The site on protein TusB from Candidatus Erwinia haradaeae posed a problem of mixed chemistry. Hydrophobic side chains lay among amides, charges and accessible backbone groups, so an antibody Fv had to cover greasy patches without leaving polar atoms buried and unpaired. All structures here were computed, and every statement about binding is a prediction drawn from a modelled interface, not a measurement.

Target sequence: MLHTISRSPFYCDFPAILRLMSAGDDVLLLEDGVLSAIQGAETLKGLLNIMISLYILKEDLIARGLLIYISPQAQVISYDGFIELKIQHAQQISW

Starting Fv: VH: EVQLQQSGAELVKPGASVKLSCTASGFKYDDPQLHWVKQRPEKGLEWIGRIEIYFGLAKYDPKFQDKATITADTSSNTAYLQLSSLTSEDTAVYYCAGFYKSGLGYWGQGTTLTVSS VL: DIQMTQSPASLSASVGETVTITCRASGNINYGLAWYQQKQGKSPQLLVYNTANLADGVPSRFSGSGSGTQYSLKINSLQPEDFGSYYCQHNYEDPWTFGGGTKLEIK

Predicted starting complex, target first:
């Protein structure tokens, strides 16, 4: 299953979102959702505790000046990579 | 299909430097995070470091910080490992590996480096 | 730095047996552990990521488990093709260190 998160963790019920994820799911961070993967953040620890694979849209990192602050456990993808990731998943949830 | 193609075997003298390469192709997500791993004869795997090709950010195991320099060329999708002041302890197979699904999911064929007087 | 202590260093077992390889981390690695298999003369291959998730194409007789500082790889019903070396690696923080390896020999 693919989960996409576009909202800042400061403006949504992030723990509730995590409870709907399962080990082996893919999680894609977009827009302000990229703030969830800052190295050392509690939101990142929450995601990694679920044993998911984490992806981040490169364009949204660049737009926010966050490139050097993002955890190396996340795979940074371009917009073309984002399209490929969405094509690979029959079941998707947007948050 | 994702492929990591490494440069050919090297035979070099002590005190010299060498530059090994790893070219990535077929990555669907198009932003490779490439890692370098050393394996001495009949020894285990040692993590040297990594680079994000498009960002140019390299990180090293501290024990390799004075030995290794990791760089990238975004136009050719290639990462490089430069090893300096070579000694017999640098004789090893050097692997490049690509980060995928929270692990090193893709591996190159390895490059054998022999340091001999 | 987090060090990985892998045991045993070598292991002999018969086809059909169940074996377990363990890795202990010097600090909490929060499920950030992978297992690799390396056959003689070949590159390593990813078996398990995030403690328990099987990589694509890995048979279900392989399973990973653990939490905190203690992790294990279990191989049920050992097959002849399982012969080789096994390594754990954490990715919780830099450096992403490997365990010392386990050489699995089939009797």
């Amino acid at each position: 299953m693919l989960h996409t998160i576009s909202r800042s963790p400061f403006y949504c019920d992030f723990p509730a979102i995590l409870r709907l994820m399962s080990a082996g799911d893919d999680v894609l961070l977009l827009e302000d959702g990229v703030l969830s993967a800052i190295q050392g953040a509690e939101t990142l620890k929450g995601l990694l505790n679920i044993m998911i694979s984490l992806y981040i849209l490169k364009e949204d990192l660049i737009a926010r000046g966050l490139l050097i602050y993002i955890s190396p456990q996340a795979q940074v993808i371009s917009y073309d990579g984002f399209i490929e990731l969405k094509i690979q998943h029959a079941q998707q949830i947007s948050w | 299909e994702v492929q990591l193609q490494q440069s050919g075997a090297e035979l070099v003298k002590p005190g010299a430097s060498v530059k090994l390469s790893c070219t990535a192709s077929g990555f669907k997500y198009d932003d490779p995070q490439l890692h370098w791993v050393k394996q001495r004869p009949e020894k285990g795997l040692e993590w040297i470091g990594r680079i994000e090709i498009y960002f140019g950010l390299a990180k090293y195991d501290p024990k390799f910080q004075d030995k290794a320099t990791i760089t990238a060329d975004t136009s050719s999708n290639t990462a490089y490992l430069q090893l300096s002041s070579l000694t017999s302890e640098d004789t090893a197979v050097y692997y490049c590996a690509g980060f995928y699904k929270s692990g090193l999911g893709y591996w190159g064929q390895g490059t054998t480096l022999t340091v001999s007087s | 730095d987090i060090q990985m202590t892998q045991s045993p260093a070598s292991l002999s077992a018969s086809v059909g047996e169940t074996v377990t390889i363990t890795c202990r981390a010097s600090g909490n690695i929060n499920y950030g552990l992978a297992w690799y298999q390396q056959k003689q003369g070949k590159s390593p291959q990813l078996l398990v990521y995030n403690t328990a998730n099987l990589a694509d194409g890995v048979p279900s007789r392989f399973s990973g488990s653990g939490s905190g500082t203690q992790y294990s790889l279990k191989i049920n019903s050992l097959q002849p093709e399982d012969f080789g070396s096994y390594y754990c690696q954490h990715n919780y923080e830099d450096p992403w260190t490997f365990g010392g390896g386990t050489k699995l020999e089939i009797k």

Numbering ran sequentially along each chain, not by an antibody scheme. At the start, heavy-chain Y29 lay against target Q75, I77 and G81, heavy-chain R50 and light-chain W96 met target P72, and the light chain's first two CDRs faced target N49, M51 and I52. This design was the first lead, and each mutant was made from, and compared with, the current lead.

Regarding the target, the heavy-chain L57I/F99L/S102Y mutant was predicted to be a far worse binder than the current lead. L57 in CDR-H2 had rested on target I68. In CDR-H3, F99 had covered target Q73 and Q75, while S102 grazed I52 and S53. The mutant could not be placed reliably, so its contacts were unknown and no single edit could be blamed.

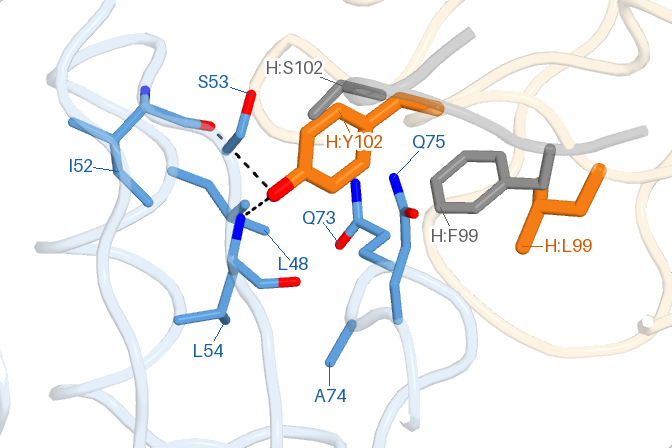
Heavy-chain S102Y and F99L near target I52, S53, Q73 and Q75, with old side chains gray, new ones orange and target residues blue. Throughout, dashed lines are the polar contacts of just the one model drawn; the description keeps to bonds found in a majority of the models.

Upon heavy-chain Y54M, the complex was predicted to form about as readily. Tyrosine and methionine alike only brushed target K58, suggesting that this CDR-H2 position contributed little. The edit was not kept.

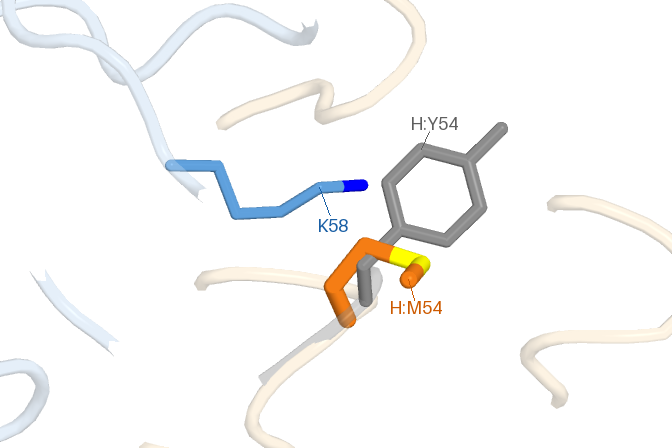
Heavy-chain Y54M beside target K58.

Logged heavy-chain D31A. Predicted affinity for the target: roughly maintained. The CDR-H1 aspartate had leaned on target V76, whereas alanine made no lasting contact, and heavy-chain Y29 picked up target E84. A carboxylate is a poor partner for valine, so perhaps little was lost. The current lead stayed.

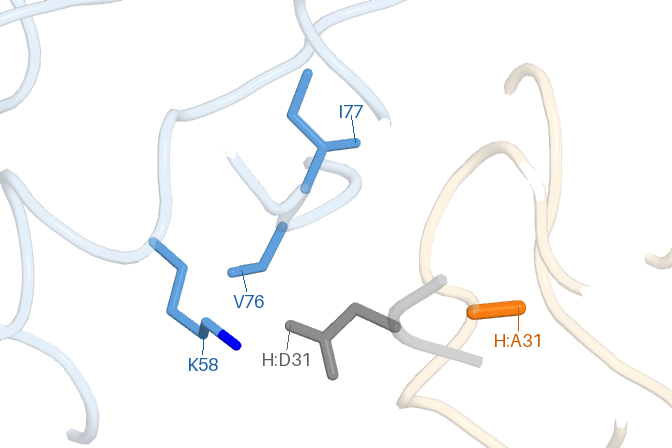
Heavy-chain D31A with target K58, V76 and I77.

Mutant light-chain A52I behaved in the model as an improved binder. The CDR-L2 alanine had made no stable contact, but isoleucine reached target A23 and M51. Bridging these nonpolar loop residues with a larger hydrocarbon side chain probably explained the gain. This became the current lead.

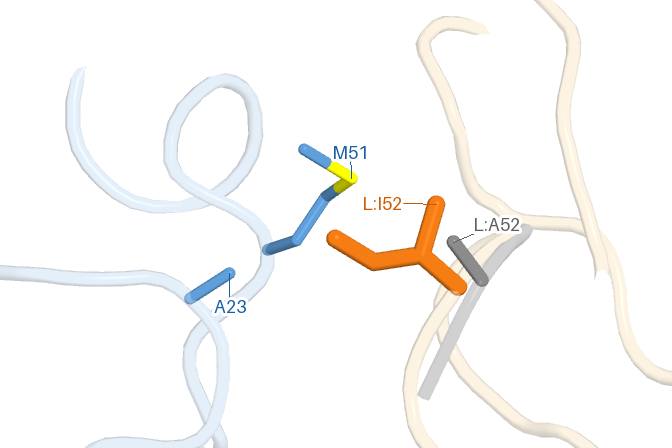
Light-chain A52I with target A23 and M51.

Regarding the target, the mutant combining heavy-chain D31N with light-chain N30Y/Y31N was a better predicted binder. In CDR-L1, position 30 traded a hydrogen bond to target N49 for ring contacts with K45 and L48. Position 31, where tyrosine had lain against target N49 and M51, now hydrogen-bonded to the N49 backbone while retaining M51.

Heavy-chain N31 remained marginal near target V76, while heavy-chain F55 gained target K58 and I62. The exchange plausibly put a ring against the helix's aliphatic surfaces and an amide beside its backbone, though credit could not be divided. All three edits were carried forward.

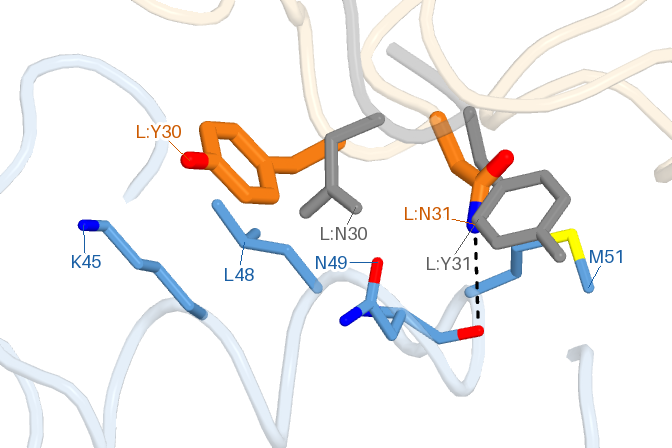
Light-chain N30Y/Y31N with target K45, L48, N49 and M51.

Upon heavy-chain S102R with light-chain N91Y/Y92I, the modelled complex formed far less readily. Arginine lost the serine's faint contacts with target I52, S53 and L54. In CDR-L3, Y91 stayed against target Q73 and added a backbone hydrogen bond to it, while I92 bonded through its backbone to Q39 and Q73 but left L48. Heavy-chain F55 lost target K58 and I62, and heavy-chain F99 lost Q75. Added bulk may have shifted the Fv, and the set was discarded.

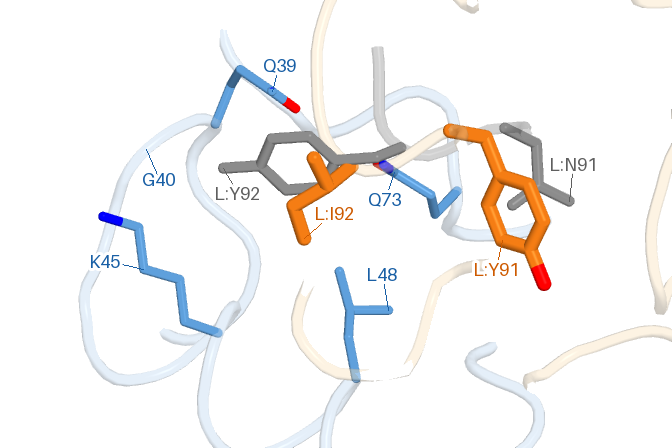
Light-chain N91Y/Y92I with target Q39, L48 and Q73.

Logged light-chain Y92K/D94N. Predicted affinity: sharply worsened. Y92 had touched target L48 and bonded through its backbone to Q39, whereas lysine made only a backbone bond to Q73. Position 94 lost its slight contact with target P72, and light-chain Y30 slipped off L48. Both edits made CDR-L3 more positive, possibly a poor match near target K45. Neither was kept.

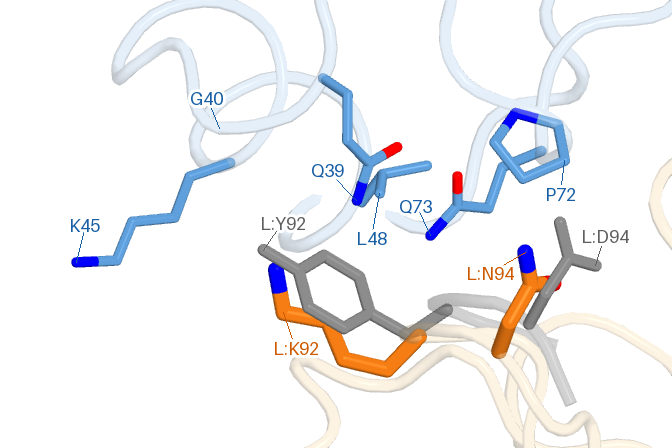
Light-chain Y92K/D94N with target Q39, K45, L48, P72 and Q73.

The mutant with heavy-chain S102G and light-chain N91S behaved as an improved binder in the prediction. Where asparagine had simply rested against target Q73, serine hydrogen-bonded to it. Position 102 moved from grazing target I52, S53 and L54 to grazing Q73, and neighbouring heavy-chain K101 settled against S53. Heavy-chain D30 exchanged a salt bridge with target K58 for a hydrogen bond to S78. Smaller residues may have allowed a closer fit around Q73, and the pair entered the current lead together.

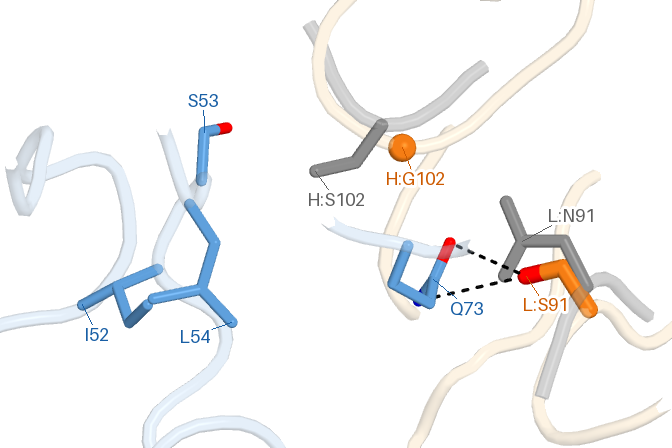
Light-chain N91S and heavy-chain S102G with target I52, S53, L54 and Q73.

Regarding the target, the light-chain Y92L mutant was predicted to bind about as well as the current lead. Leucine preserved the backbone bond to target Q39 but lost L48. The ring therefore seemed dispensable, and losing its L48 contact was unlikely by itself to explain the earlier results at this position. Tyrosine stayed.

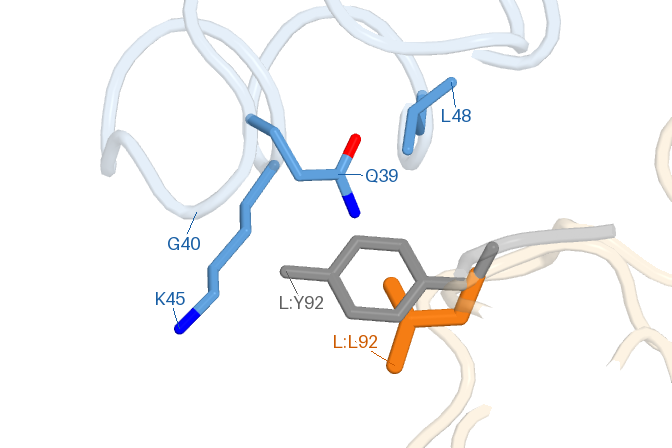
Light-chain Y92L with target Q39, K45 and L48.

Upon light-chain G32A, the complex was computed to form more readily. Both residues made only glancing contact with target Q73, so the contacts did not explain the gain. Alanine restricts backbone motion more than glycine and might have steadied CDR-L1. The edit joined the current lead.

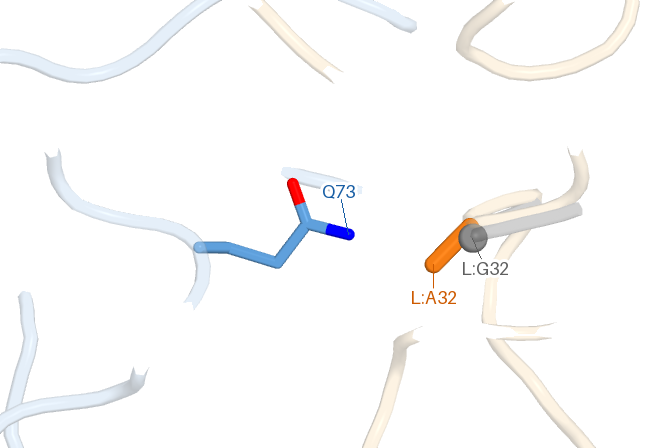
Light-chain G32A beside target Q73.

Logged light-chain N53I. Predicted affinity: essentially maintained. This CDR-L2 position gave up a hydrogen bond to the target M51 backbone and met A23 instead, while light-chain I52 lost A23. The adjacent isoleucines seemed to compete for one small patch, and the edit was set aside.

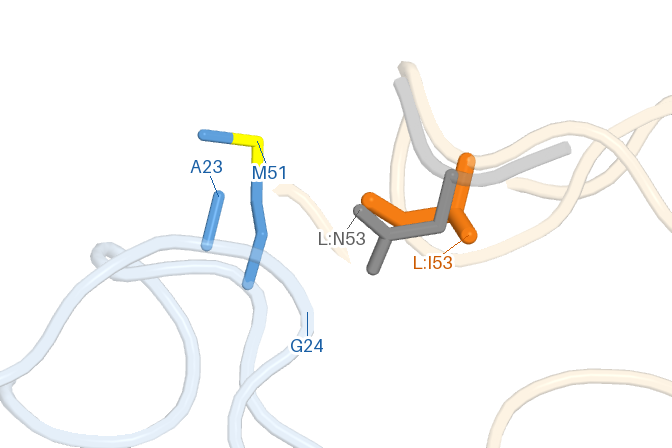
Light-chain N53I with target A23, G24 and M51.

Mutant light-chain N31W/T51I behaved in the model as a severely compromised binder. Tryptophan kept the bond to the target N49 backbone and reached L48, but left M51, which position 51 also lost. Light-chain I52 came off target A23, and heavy-chain K101 lost its salt bridge to D26 and its backbone bond to S53. The larger side chains may have disrupted the fit around M51. Both were dropped.

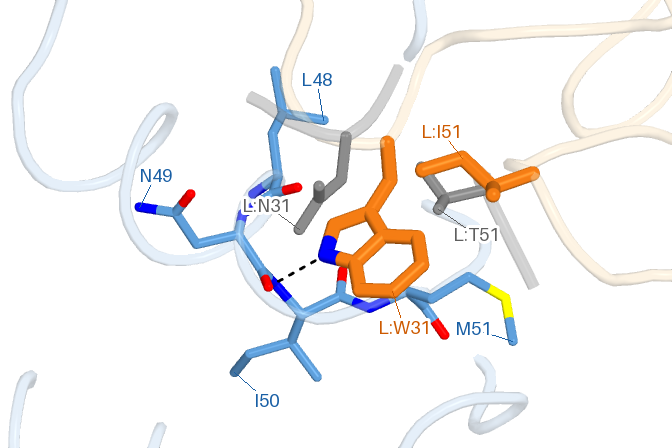
Light-chain N31W/T51I with target L48, N49 and M51.

Regarding the target, the heavy-chain Q33F mutant was a much worse predicted binder. The CDR-H1 glutamine had hydrogen-bonded to the backbone of target P72, which phenylalanine's side chain cannot do, and the ring only skimmed V76. Heavy-chain R50 lost P72, and heavy-chain F55 lost K58 and V76. New contacts elsewhere, including heavy-chain P32 with target V76, evidently did not compensate. Glutamine was retained.

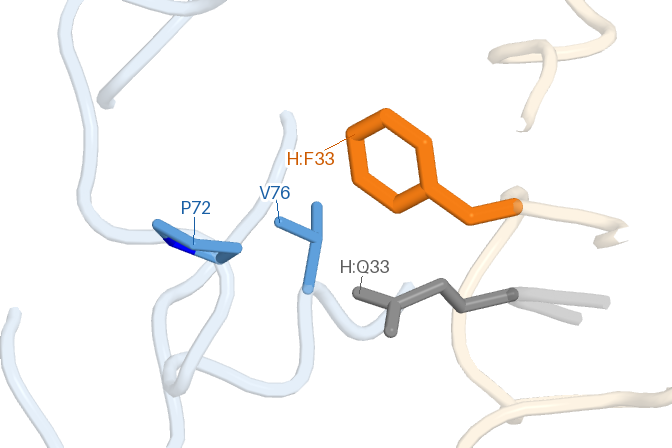
Heavy-chain Q33F with target P72 and V76.

Upon light-chain Y30A, the modelled complex formed less readily. Tyrosine had lain along target K45 and N49, whereas alanine scarcely reached L48 and N49. CDR-H1 gained hydrogen bonds to target Q75, V76 and S78, but heavy-chain K101 lost its bonds to D26 and S53. This single edit suggested that the ring helped seat the Fv against the helix, and Y30 stayed.

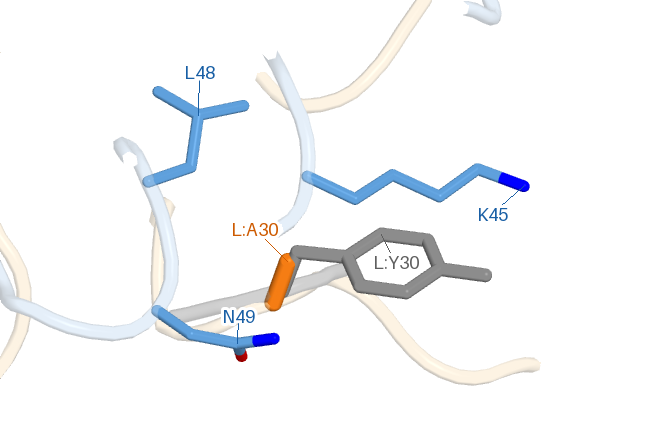
Light-chain Y30A with target K45, L48 and N49.

Logged light-chain N31L. Predicted affinity: worsened. Leucine, close to asparagine in size, still touched target N49 and M51 but could not hydrogen-bond to the N49 backbone, and light-chain T51 lost M51. The amide probably mattered, although the tryptophan mutant had shown that keeping this bond did not guarantee a good fit. Asparagine was retained.

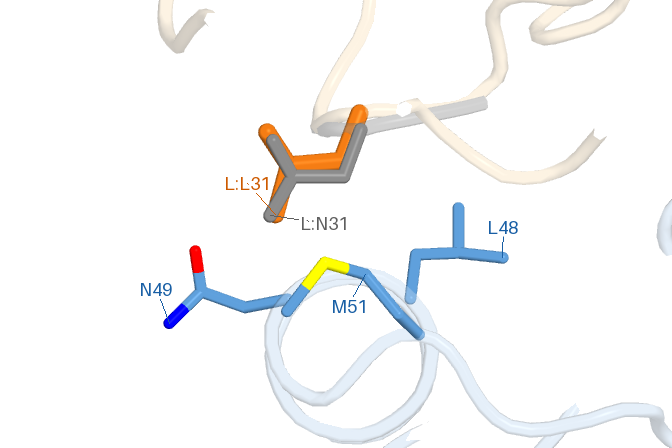
Light-chain N31L with target L48, N49 and M51.

The mutant with heavy-chain A58T and light-chain N53I behaved as a binder roughly equivalent to the current lead in the prediction. Position 58 in CDR-H2 made no lasting contact in either form. I53 replaced the bond to the target M51 backbone with contacts to A23 and G24, again at the expense of light-chain I52's hold on A23. Neither edit advanced.

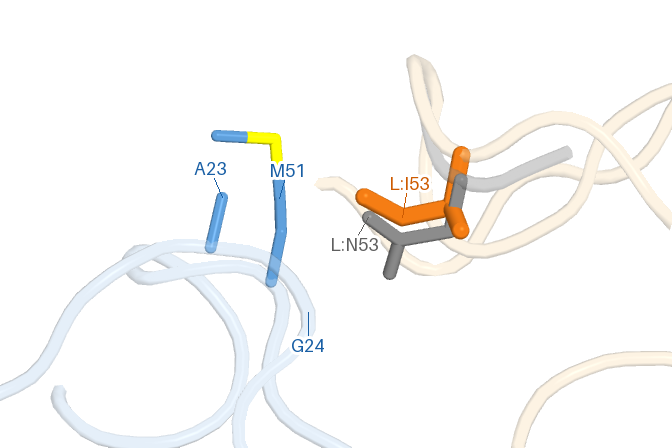
Light-chain N53I, here in the double mutant, with target A23, G24 and M51.

Regarding the target, the light-chain W96F mutant was expected to bind about as well as the current lead. Either CDR-L3 ring rested against target P72. Proline pairs well with aromatic faces, and the smaller one apparently sufficed. Tryptophan stayed.

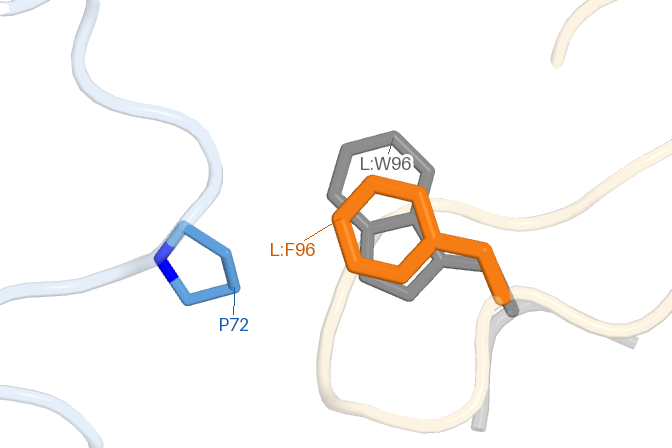
Light-chain W96F beside target P72.

Upon heavy-chain E52R/L57E with light-chain N53I, the complex was predicted to form about as readily. In CDR-H2, E52 had made no stable contact, whereas arginine bonded to the backbones of target S71 and A74 and lay against V76. E57 still touched target I68, as leucine had. I53 again swapped the M51 backbone bond for A23, and heavy-chain K101 shifted its backbone bond from target S53 to Q75. The new hydrogen bonds may have been offset by placing a charge against I68. The set was not kept.

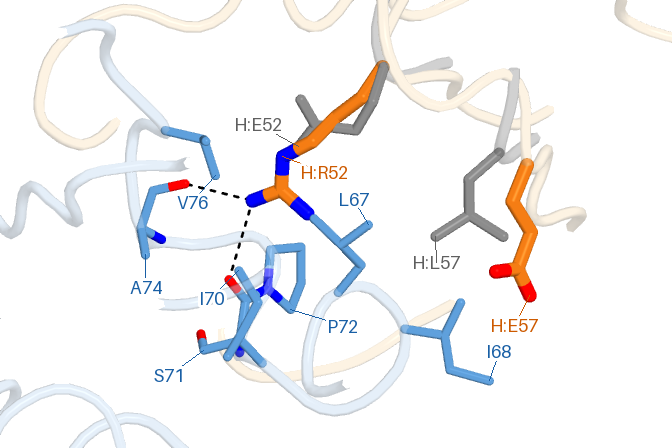
Heavy-chain E52R/L57E with target I68, S71, A74 and V76.

The best design overall carried heavy-chain D31N/S102G and light-chain N30Y/Y31N/G32A/A52I/N91S. It was predicted to bind far better than the starting Fv, and its interface was modelled with confidence.

Final Fv: VH: EVQLQQSGAELVKPGASVKLSCTASGFKYDNPQLHWVKQRPEKGLEWIGRIEIYFGLAKYDPKFQDKATITADTSSNTAYLQLSSLTSEDTAVYYCAGFYKGGLGYWGQGTTLTVSS VL: DIQMTQSPASLSASVGETVTITCRASGNIYNALAWYQQKQGKSPQLLVYNTINLADGVPSRFSGSGSGTQYSLKINSLQPEDFGSYYCQHSYEDPWTFGGGTKLEIK

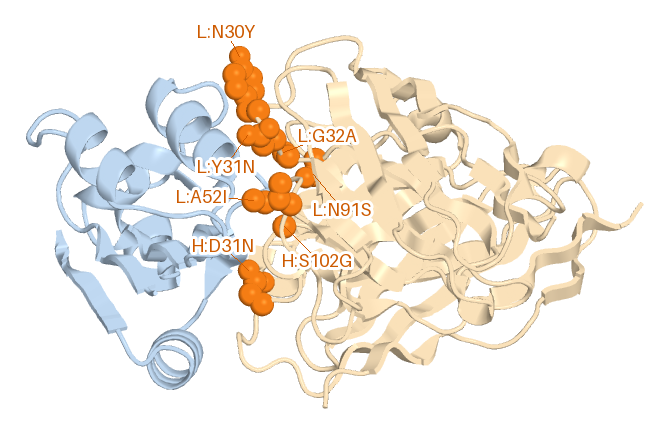
The whole final complex, with the target pale blue, the binder pale orange and side chains that differ from the start as orange spheres.

On the light chain, the predictions favored a ring at 30 against the target's K45–N49 helix, a compact amide at 31 for the N49 backbone, alanine over glycine at 32, and a branched hydrophobe at 52 spanning A23 and M51. Target P72 was served by heavy-chain Q33 donating a hydrogen bond and by an aromatic at light-chain 96. Near target Q73, small residues at light-chain 91 and heavy-chain 102 were favored as a pair.

Other heavy-chain residues carried the modelled interface without being varied: Y29 across target Y55, Q75, I77, G81 and E84, F55 against K58, I62, L67 and V76, and K28 and K101 in salt bridges to E84 and D26. The predictions argued against removing the ring at light-chain 30 or the amides at light-chain 31 and heavy-chain 33. They also disfavored combinations that added bulk around target M51 or Q73, or made CDR-L3 more positive, and they found no benefit in a second hydrophobe competing for target A23.